Side-chain swaps in a minibinder against Massilia frigida pilin

The target is pilin from Massilia frigida: VALPAYQDYVAKTKVTAAADEAAGGRTGIDTEVMQSPNLSAAAAMQATKMQAESINCTITTTAATAGVVDLSCTIKGGPASVTGKTVTWSRATSGNWTCKAIGVAAEHTTPSCPP

The starting minibinder is: SPEENWREFFSSEKEYRVLLRVMRDDFKAKLRARYRRRRGGGDDDVDDDELEREWREFARQAENPEEAVDRMQRFMEQ

The predicted pose of the binder on its target:
Amino acid sequence: VALPAYQDYVAKTKVTAAADEAAGGRTGIDTEVMQSPNLSAAAAMQATKMQAESINCTITTTAATAGVVDLSCTIKGGPASVTGKTVTWSRATSGNWTCKAIGVAAEHTTPSCPP
Amino acid sequence: SPEENWREFFSSEKEYRVLLRVMRDDFKAKLRARYRRRRGGGDDDVDDDELEREWREFARQAENPEEAVDRMQRFMEQ
């Protein structure tokens, strides 16, 4: 059985890696939405230039509506505290992106991607 | 077991770099707090370049992710 600090670092790292990975898809969405602010979910996902499945994530998007879109990682593996939880980057009409680590305990998040 | 899963996950250089970044933030925060207590000074008297240098030396001593976590746990308990 792993020590508590060990499991906490695994959880923190998986959440941080999820936010980092999903963040990589934002630029492609920005570019596409500037030309076509309404995208199907499939088009938004294609715009990320990401693979849907990775070691740490299942990546999904919503449709983009007037530039509003969510880009999410559902976390694969790790401690029960974080496995299956969702890290979501949300784009506002302004083009501003904010991050939420949904269902994740605060101690496993970062200031840039709070619960 | 969680230990077996994380070894596979962190065998990737990319994911190990993320782990080290998480640890770096914790290390520097802990060390900054220690210096403030010893100096009796405010937040602006701790040199980030010095903290970064100490982190790099600390991180260099671990040869793998399991060792890095173990060393970090001991450091945080001080």

None of these binders has been made or assayed; all structures and binding effects are predictions.

Step 1 makes the binder swaps F10→M/E15→R/R21→N/M23→Q. F10 rests on target V10 and T13, E15 grazes T13, R21 forms a salt bridge with target D20, and M23 lies against target Y9. The set is expected to weaken the complex greatly. No reliable binding mode emerges. Losing the bridge and making position 23 polar are plausible causes, but the four effects can't be separated.

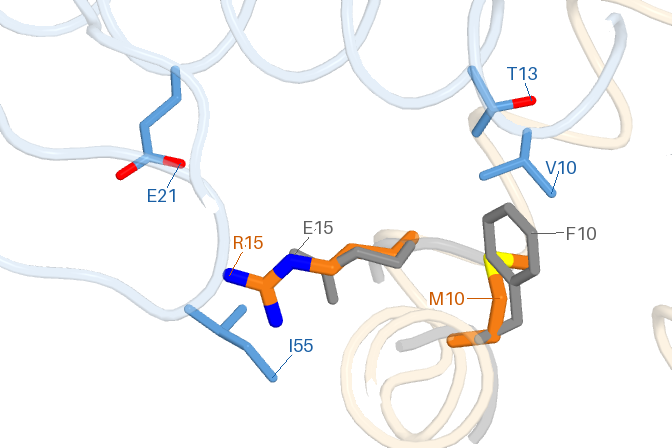
E15→R and F10→M, with old side chains in gray, new ones in orange, and target V10, T13, E21 and I55 in blue. Each close-up shows one of several predicted models, with close polar atoms joined by dashes; the discussion ignores those that don't recur across predictions.

Step 2 is V69→A, in helix 4, where the valine touches target Y6. The variant shows improved predicted binding and becomes the running best. A69 meets both target Y6 and Y9, and binder P65 now reaches Y6 too. The smaller side chain probably lets the helix settle closer to the two rings.

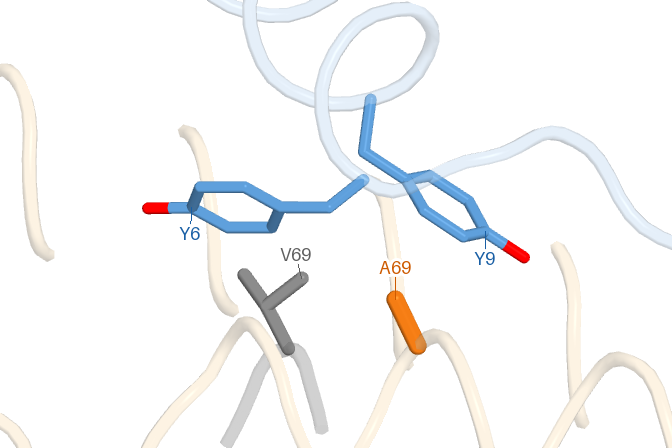
V69→A beside target Y6 and Y9.

Step 3 is F10→T/E15→R/L19→I/E77→D. In the running best, F10 brushes target Y6, E15 pairs with target K14, L19 sits on target Y9 and T13, and E77 has no stable contact. As far as predicted binding goes, the set is detrimental. The binder shifts: R15 lies along target T13 and A17 and bridges to D20, while I19 meets target Y6 and Y9. Binder V18 loses target T16 and A69 loses target Y9, which may outweigh the new bridge.

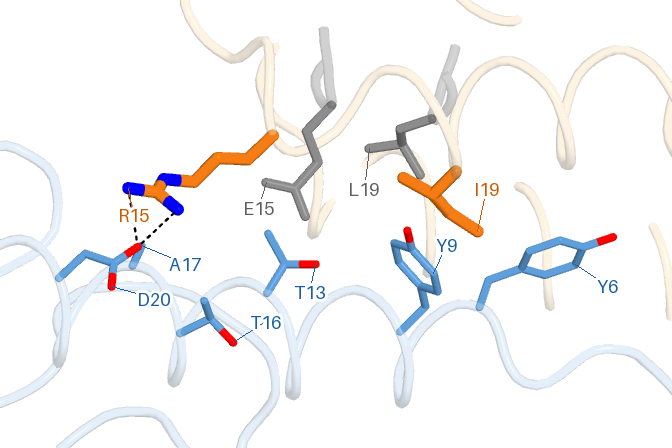
E15→R and L19→I with target Y6, Y9, T13, A17 and D20.

Step 4 is V22→L/D26→K/P65→N/E66→Y. V22 contacts target Y9 and K12, D26 hydrogen-bonds to that Y9, and P65 and E66 lean on target Y6. These swaps are expected to weaken the complex severely. The binder can't be placed with confidence. One suspect is K26, which puts a positive charge near target K12.

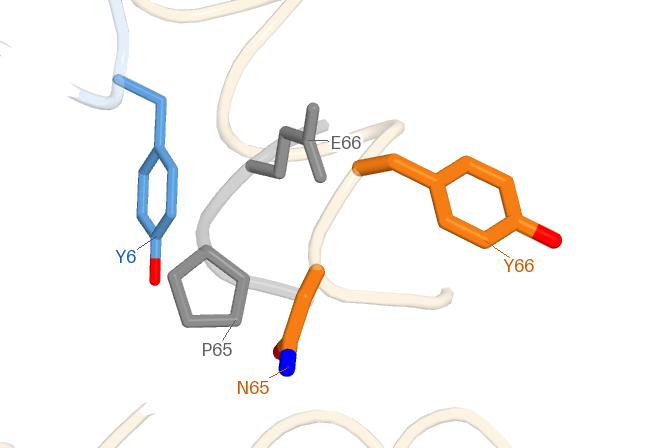
E66→Y and P65→N beside target Y6.

Step 5 is E15→F, replacing the salt-bridge partner of target K14. The variant shows about the same predicted binding and isn't kept. F15 covers target V10, T13 and K14, and binder D26 gains a bridge to target K12, but A69 loses target Y9. The gains and losses seem to cancel.

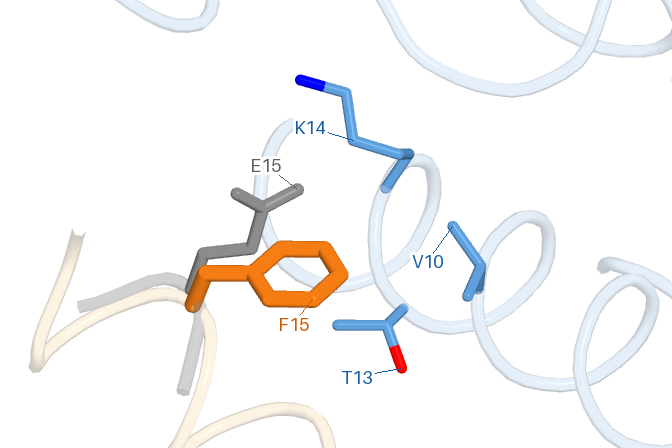
E15→F with target V10, T13 and K14.

Step 6 is P2→V/K14→P/E15→F/E57→R. Of these binder residues, only E15 holds a steady contact, its bridge to the target's K14. For predicted binding the combination is beneficial, and all four swaps join the running best. The binder shifts, with F15 again on target V10, T13 and K14. Since F15 alone is neutral, at least one companion matters. Proline may reshape the start of helix 2, but that swap isn't tested alone.

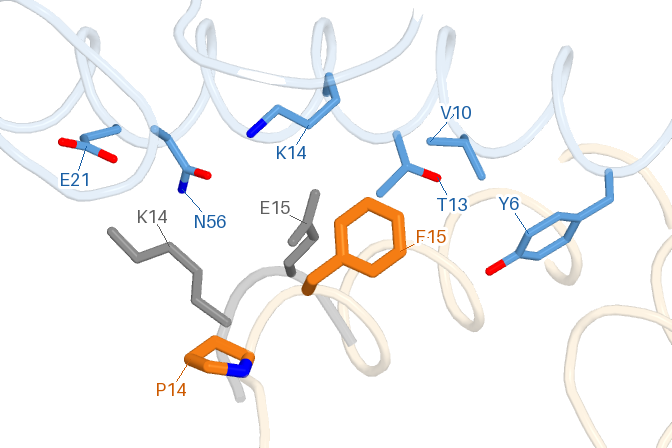
Binder swaps E15→F and K14→P with target Y6, V10, T13 and K14.

Step 7 is R21→E, reversing the charge that pairs with target D20. This is expected to weaken the complex sharply. E21 finds no stable partner and the binder docks differently, most likely because an attraction has become a repulsion between two carboxylates.

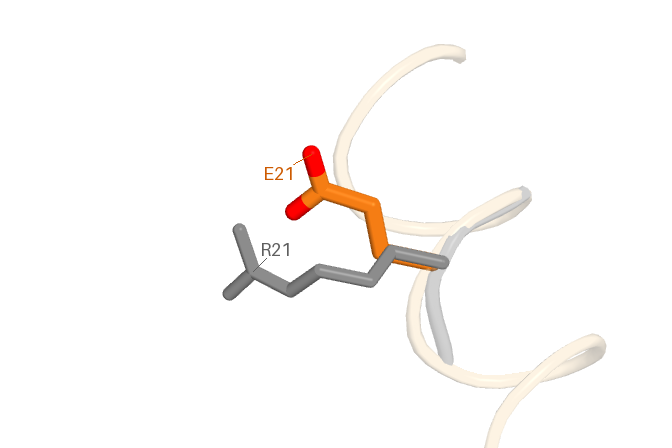
R21→E, with no target residue near enough to draw.

Step 8 is M23→T, at a methionine that rests against target Y9. The variant shows greatly reduced predicted binding, with no dependable docking. Threonine is short, polar and less comfortable in a helix, so it probably can't cover the ring as the long, flexible methionine does.

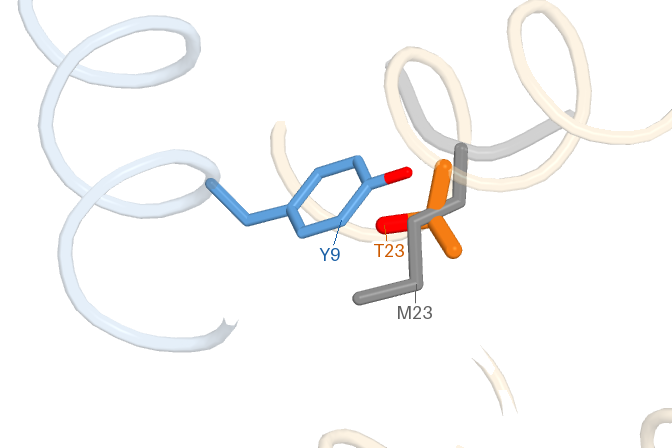
M23→T beside target Y9.

Step 9 is A68→L, at a helix 4 position with no lasting target contact. As far as modelled binding goes, the swap is beneficial, and it enters the running best. L68 has no lasting contact either, so the interface doesn't explain the gain. Leucine may improve the binder's internal packing.

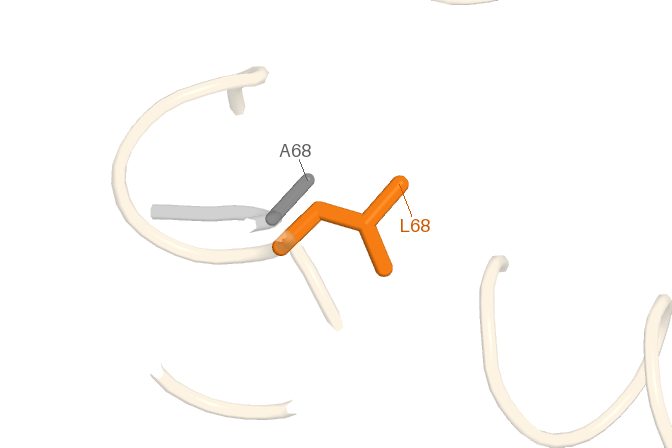
A68→L, with no target residue in range.

Step 10 is L19→I/D26→S/A69→R/D70→G. L19 touches target Y9 and T13, D26 bonds to target Y9 and K12, A69 sits against target A5 and Y6, and D70 has no steady partner. The set is expected to leave the complex far weaker. No trustworthy placement results. Arginine could crowd the spot alanine fits, serine can't form a salt bridge, and glycine may loosen helix 4.

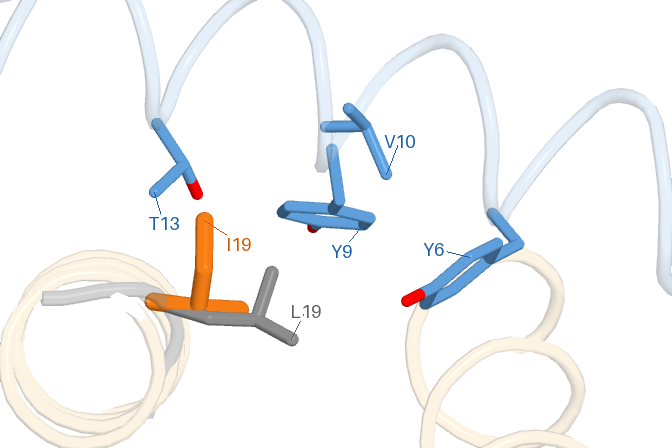
L19→I with target Y6, Y9, V10 and T13.

Step 11 is F15→H/L19→F/P65→Q/D70→L. F15 covers target V10, T13 and K14, L19 meets target Y9 and T13, P65 now just grazes target Y6, and D70 stays off the interface. The variant shows much poorer predicted binding. The binder slides, taking H15 to target I55 and A69 off target A5. Binder F19, Q65 and W6 all reach target Y6, and L70 finds target L3. These new contacts apparently can't replace the earlier fit.

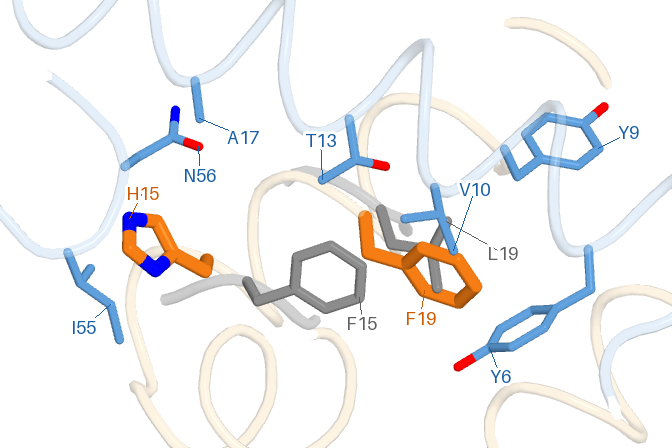
L19→F and F15→H with target Y6, Y9, V10, T13 and I55.

Step 12 is R38→E, at a helix 2 residue with no stable target contact. In terms of predicted binding it is neutral, and it isn't kept. E38 has no target partner either, which is probably why this charge reversal is tolerated while the one at 21 is not.

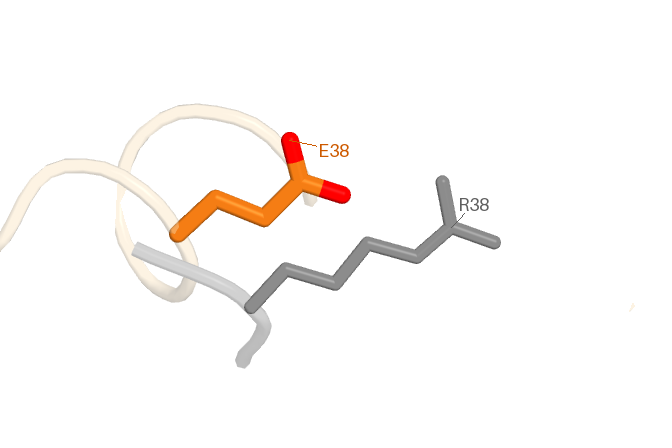
R38→E, with no target residue close enough to show.

Step 13 is P65→L, where the proline skims target Y6. The swap is expected to weaken the complex. L65 actually makes fuller contact with that tyrosine, so contacts don't account for the loss. Proline's rigid backbone may help position helix 4.

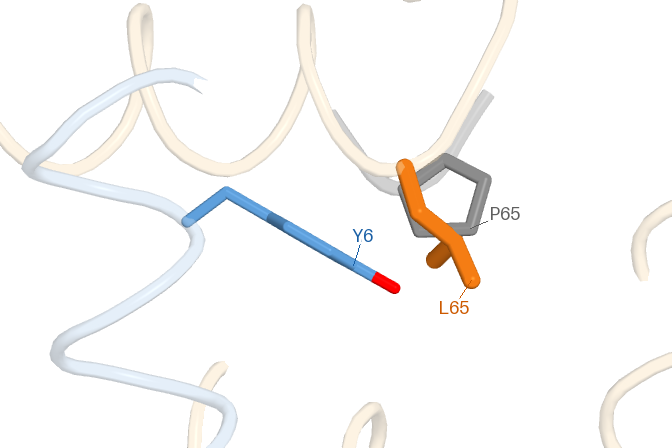
P65→L beside target Y6.

Step 14 is A33→E, at another helix 2 position off the interface. The variant shows essentially unchanged predicted binding, and the running best keeps A33. E33 makes no steady target contact, so its charge presumably has little to act on.

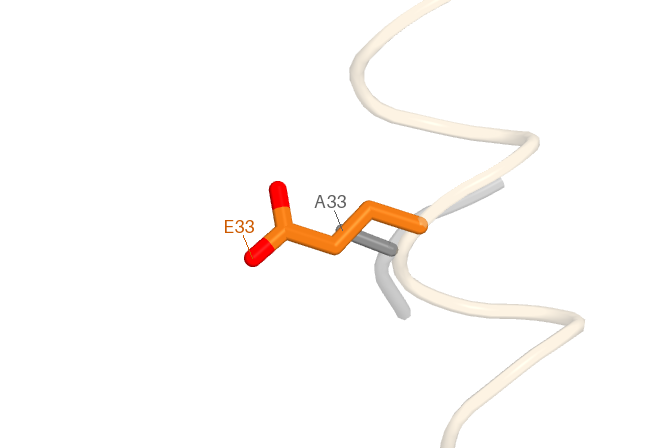
A33→E, with no target residue within drawing distance.

Step 15 is L19→A, trimming a side chain that spans target Y9 and T13. As far as predicted binding goes, this is highly detrimental. A19 keeps only T13, and the binder shifts: F15 loses target V10 and T13, while helix 1 residues W6 and F9 pick them up. Leucine's reach to target Y9 probably keeps helix 2 in register.

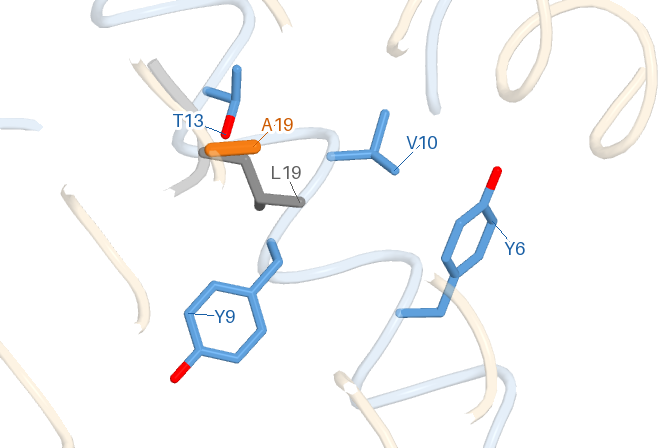
L19→A with target Y6, Y9, V10 and T13.

Step 16 is R21→L/M23→L/D26→E/E66→D. R21 pairs with target D20, M23 and D26 engage target Y9, D26 also bridges to target K12, and E66 touches target Y6. The set is expected to weaken the complex drastically. In a different binding mode, L23 and E26 meet target Y6 and Y9, D66 makes a backbone hydrogen bond with target Q7, and L21 has no partner. Both salt bridges are gone, a likely source of the damage.

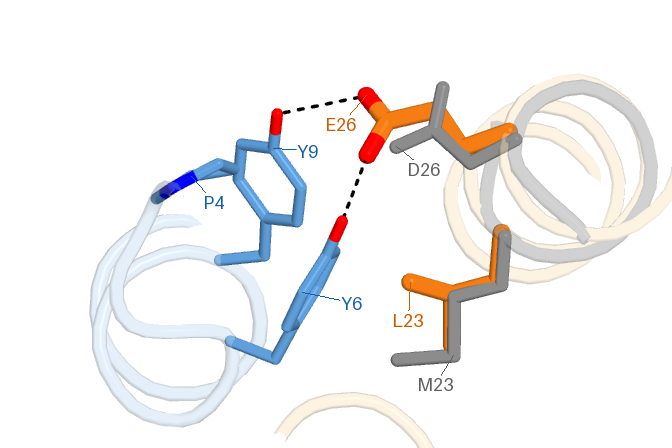
D26→E and M23→L with target P4, Y6 and Y9.

Step 17 is R7→K/V18→E/L19→F/R21→D. R7 has no steady contact, V18 rests on target T13 and T16, L19 on target Y9 and T13, and R21 pairs with target D20. The variant shows far weaker predicted binding. It docks another way, and of the four only F19 holds a contact, with target Y9. Two new acids near target D20 plausibly push that stretch of helix away.

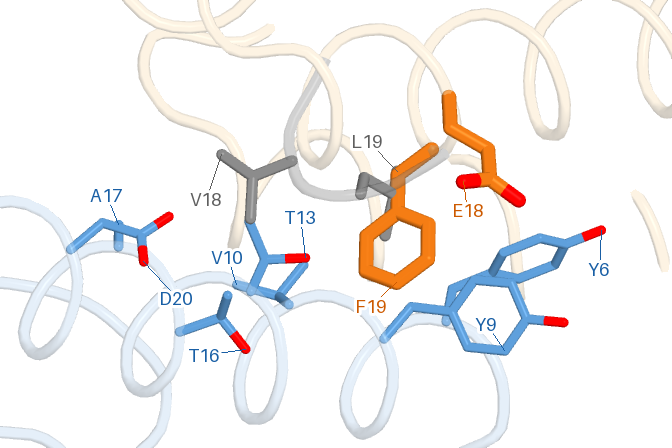
L19→F and V18→E with target Y9, T13, T16 and D20.

Step 18 is Y16→R, at a binder tyrosine that only brushes target Y6. For computed binding the swap is strongly detrimental. R16 makes no stable contact and the binder shifts. So light a contact hardly explains so large a loss; the ring may instead brace the binder's own helices.

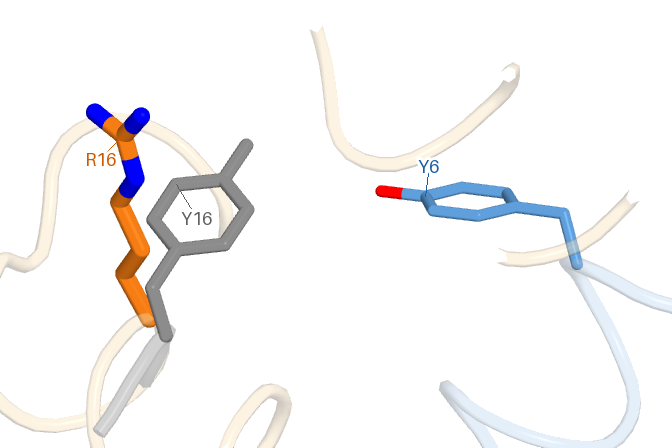
Y16→R beside target Y6.

Step 19 is F10→D/P14→N/F15→I/Y16→F. F10 and P14 lack steady contacts, F15 covers target V10, T13 and K14, and Y16 grazes target Y6. The set is expected to weaken the complex greatly. The binding mode changes, with I15 on target T13 and T16 and F16 on T13. Losing the ring at 15 or disturbing the nearby fold could be responsible.

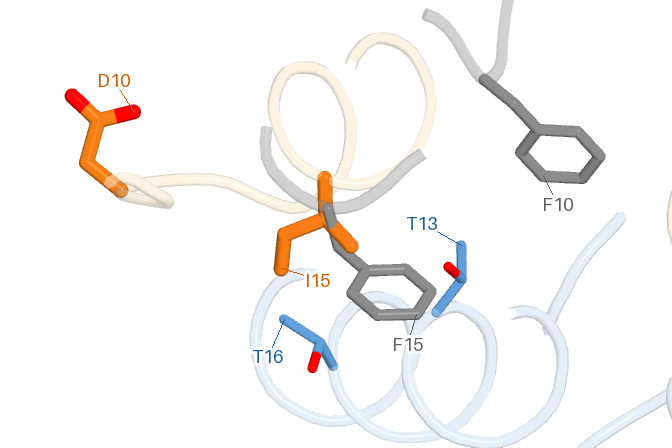
F15→I and F10→D with target T13 and T16.

The best design overall comes from step 9. It carries P2→V/K14→P/E15→F/E57→R/A68→L/V69→A and is predicted to bind far better than the start, with a confidently modelled interface.

Its sequence is: SVEENWREFFSSEPFYRVLLRVMRDDFKAKLRARYRRRRGGGDDDVDDDELEREWRRFARQAENPEELADRMQRFMEQ

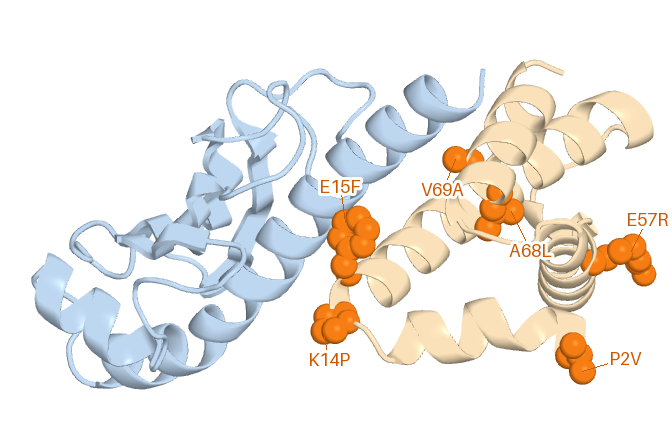
The final complex, with the target in pale blue, the binder in pale orange, and side chains that differ from the start as orange spheres.

The predictions favor a binder whose helix 2 lays a nonpolar strip along the target's helical face from Y9 to T16: aromatic F15, compact V18 and V22, and the longer L19 and M23 reaching target Y9. Charges flank that strip, with a positive R21 for target D20 and a negative D26 that bridges to target K12 and hydrogen-bonds to Y9. On helix 4, they favor a small residue at 69 against target A5 and Y6, while E66, M72 and Q73 meet target Y6, Y9 and A5 respectively.

They also favor binder Y16, P65 and L68, despite little or no target contact. They disfavor an acid at 21, short side chains at 19 or 23, and sets of swaps that gain scattered new contacts at the cost of the nonpolar strip or its two salt bridges.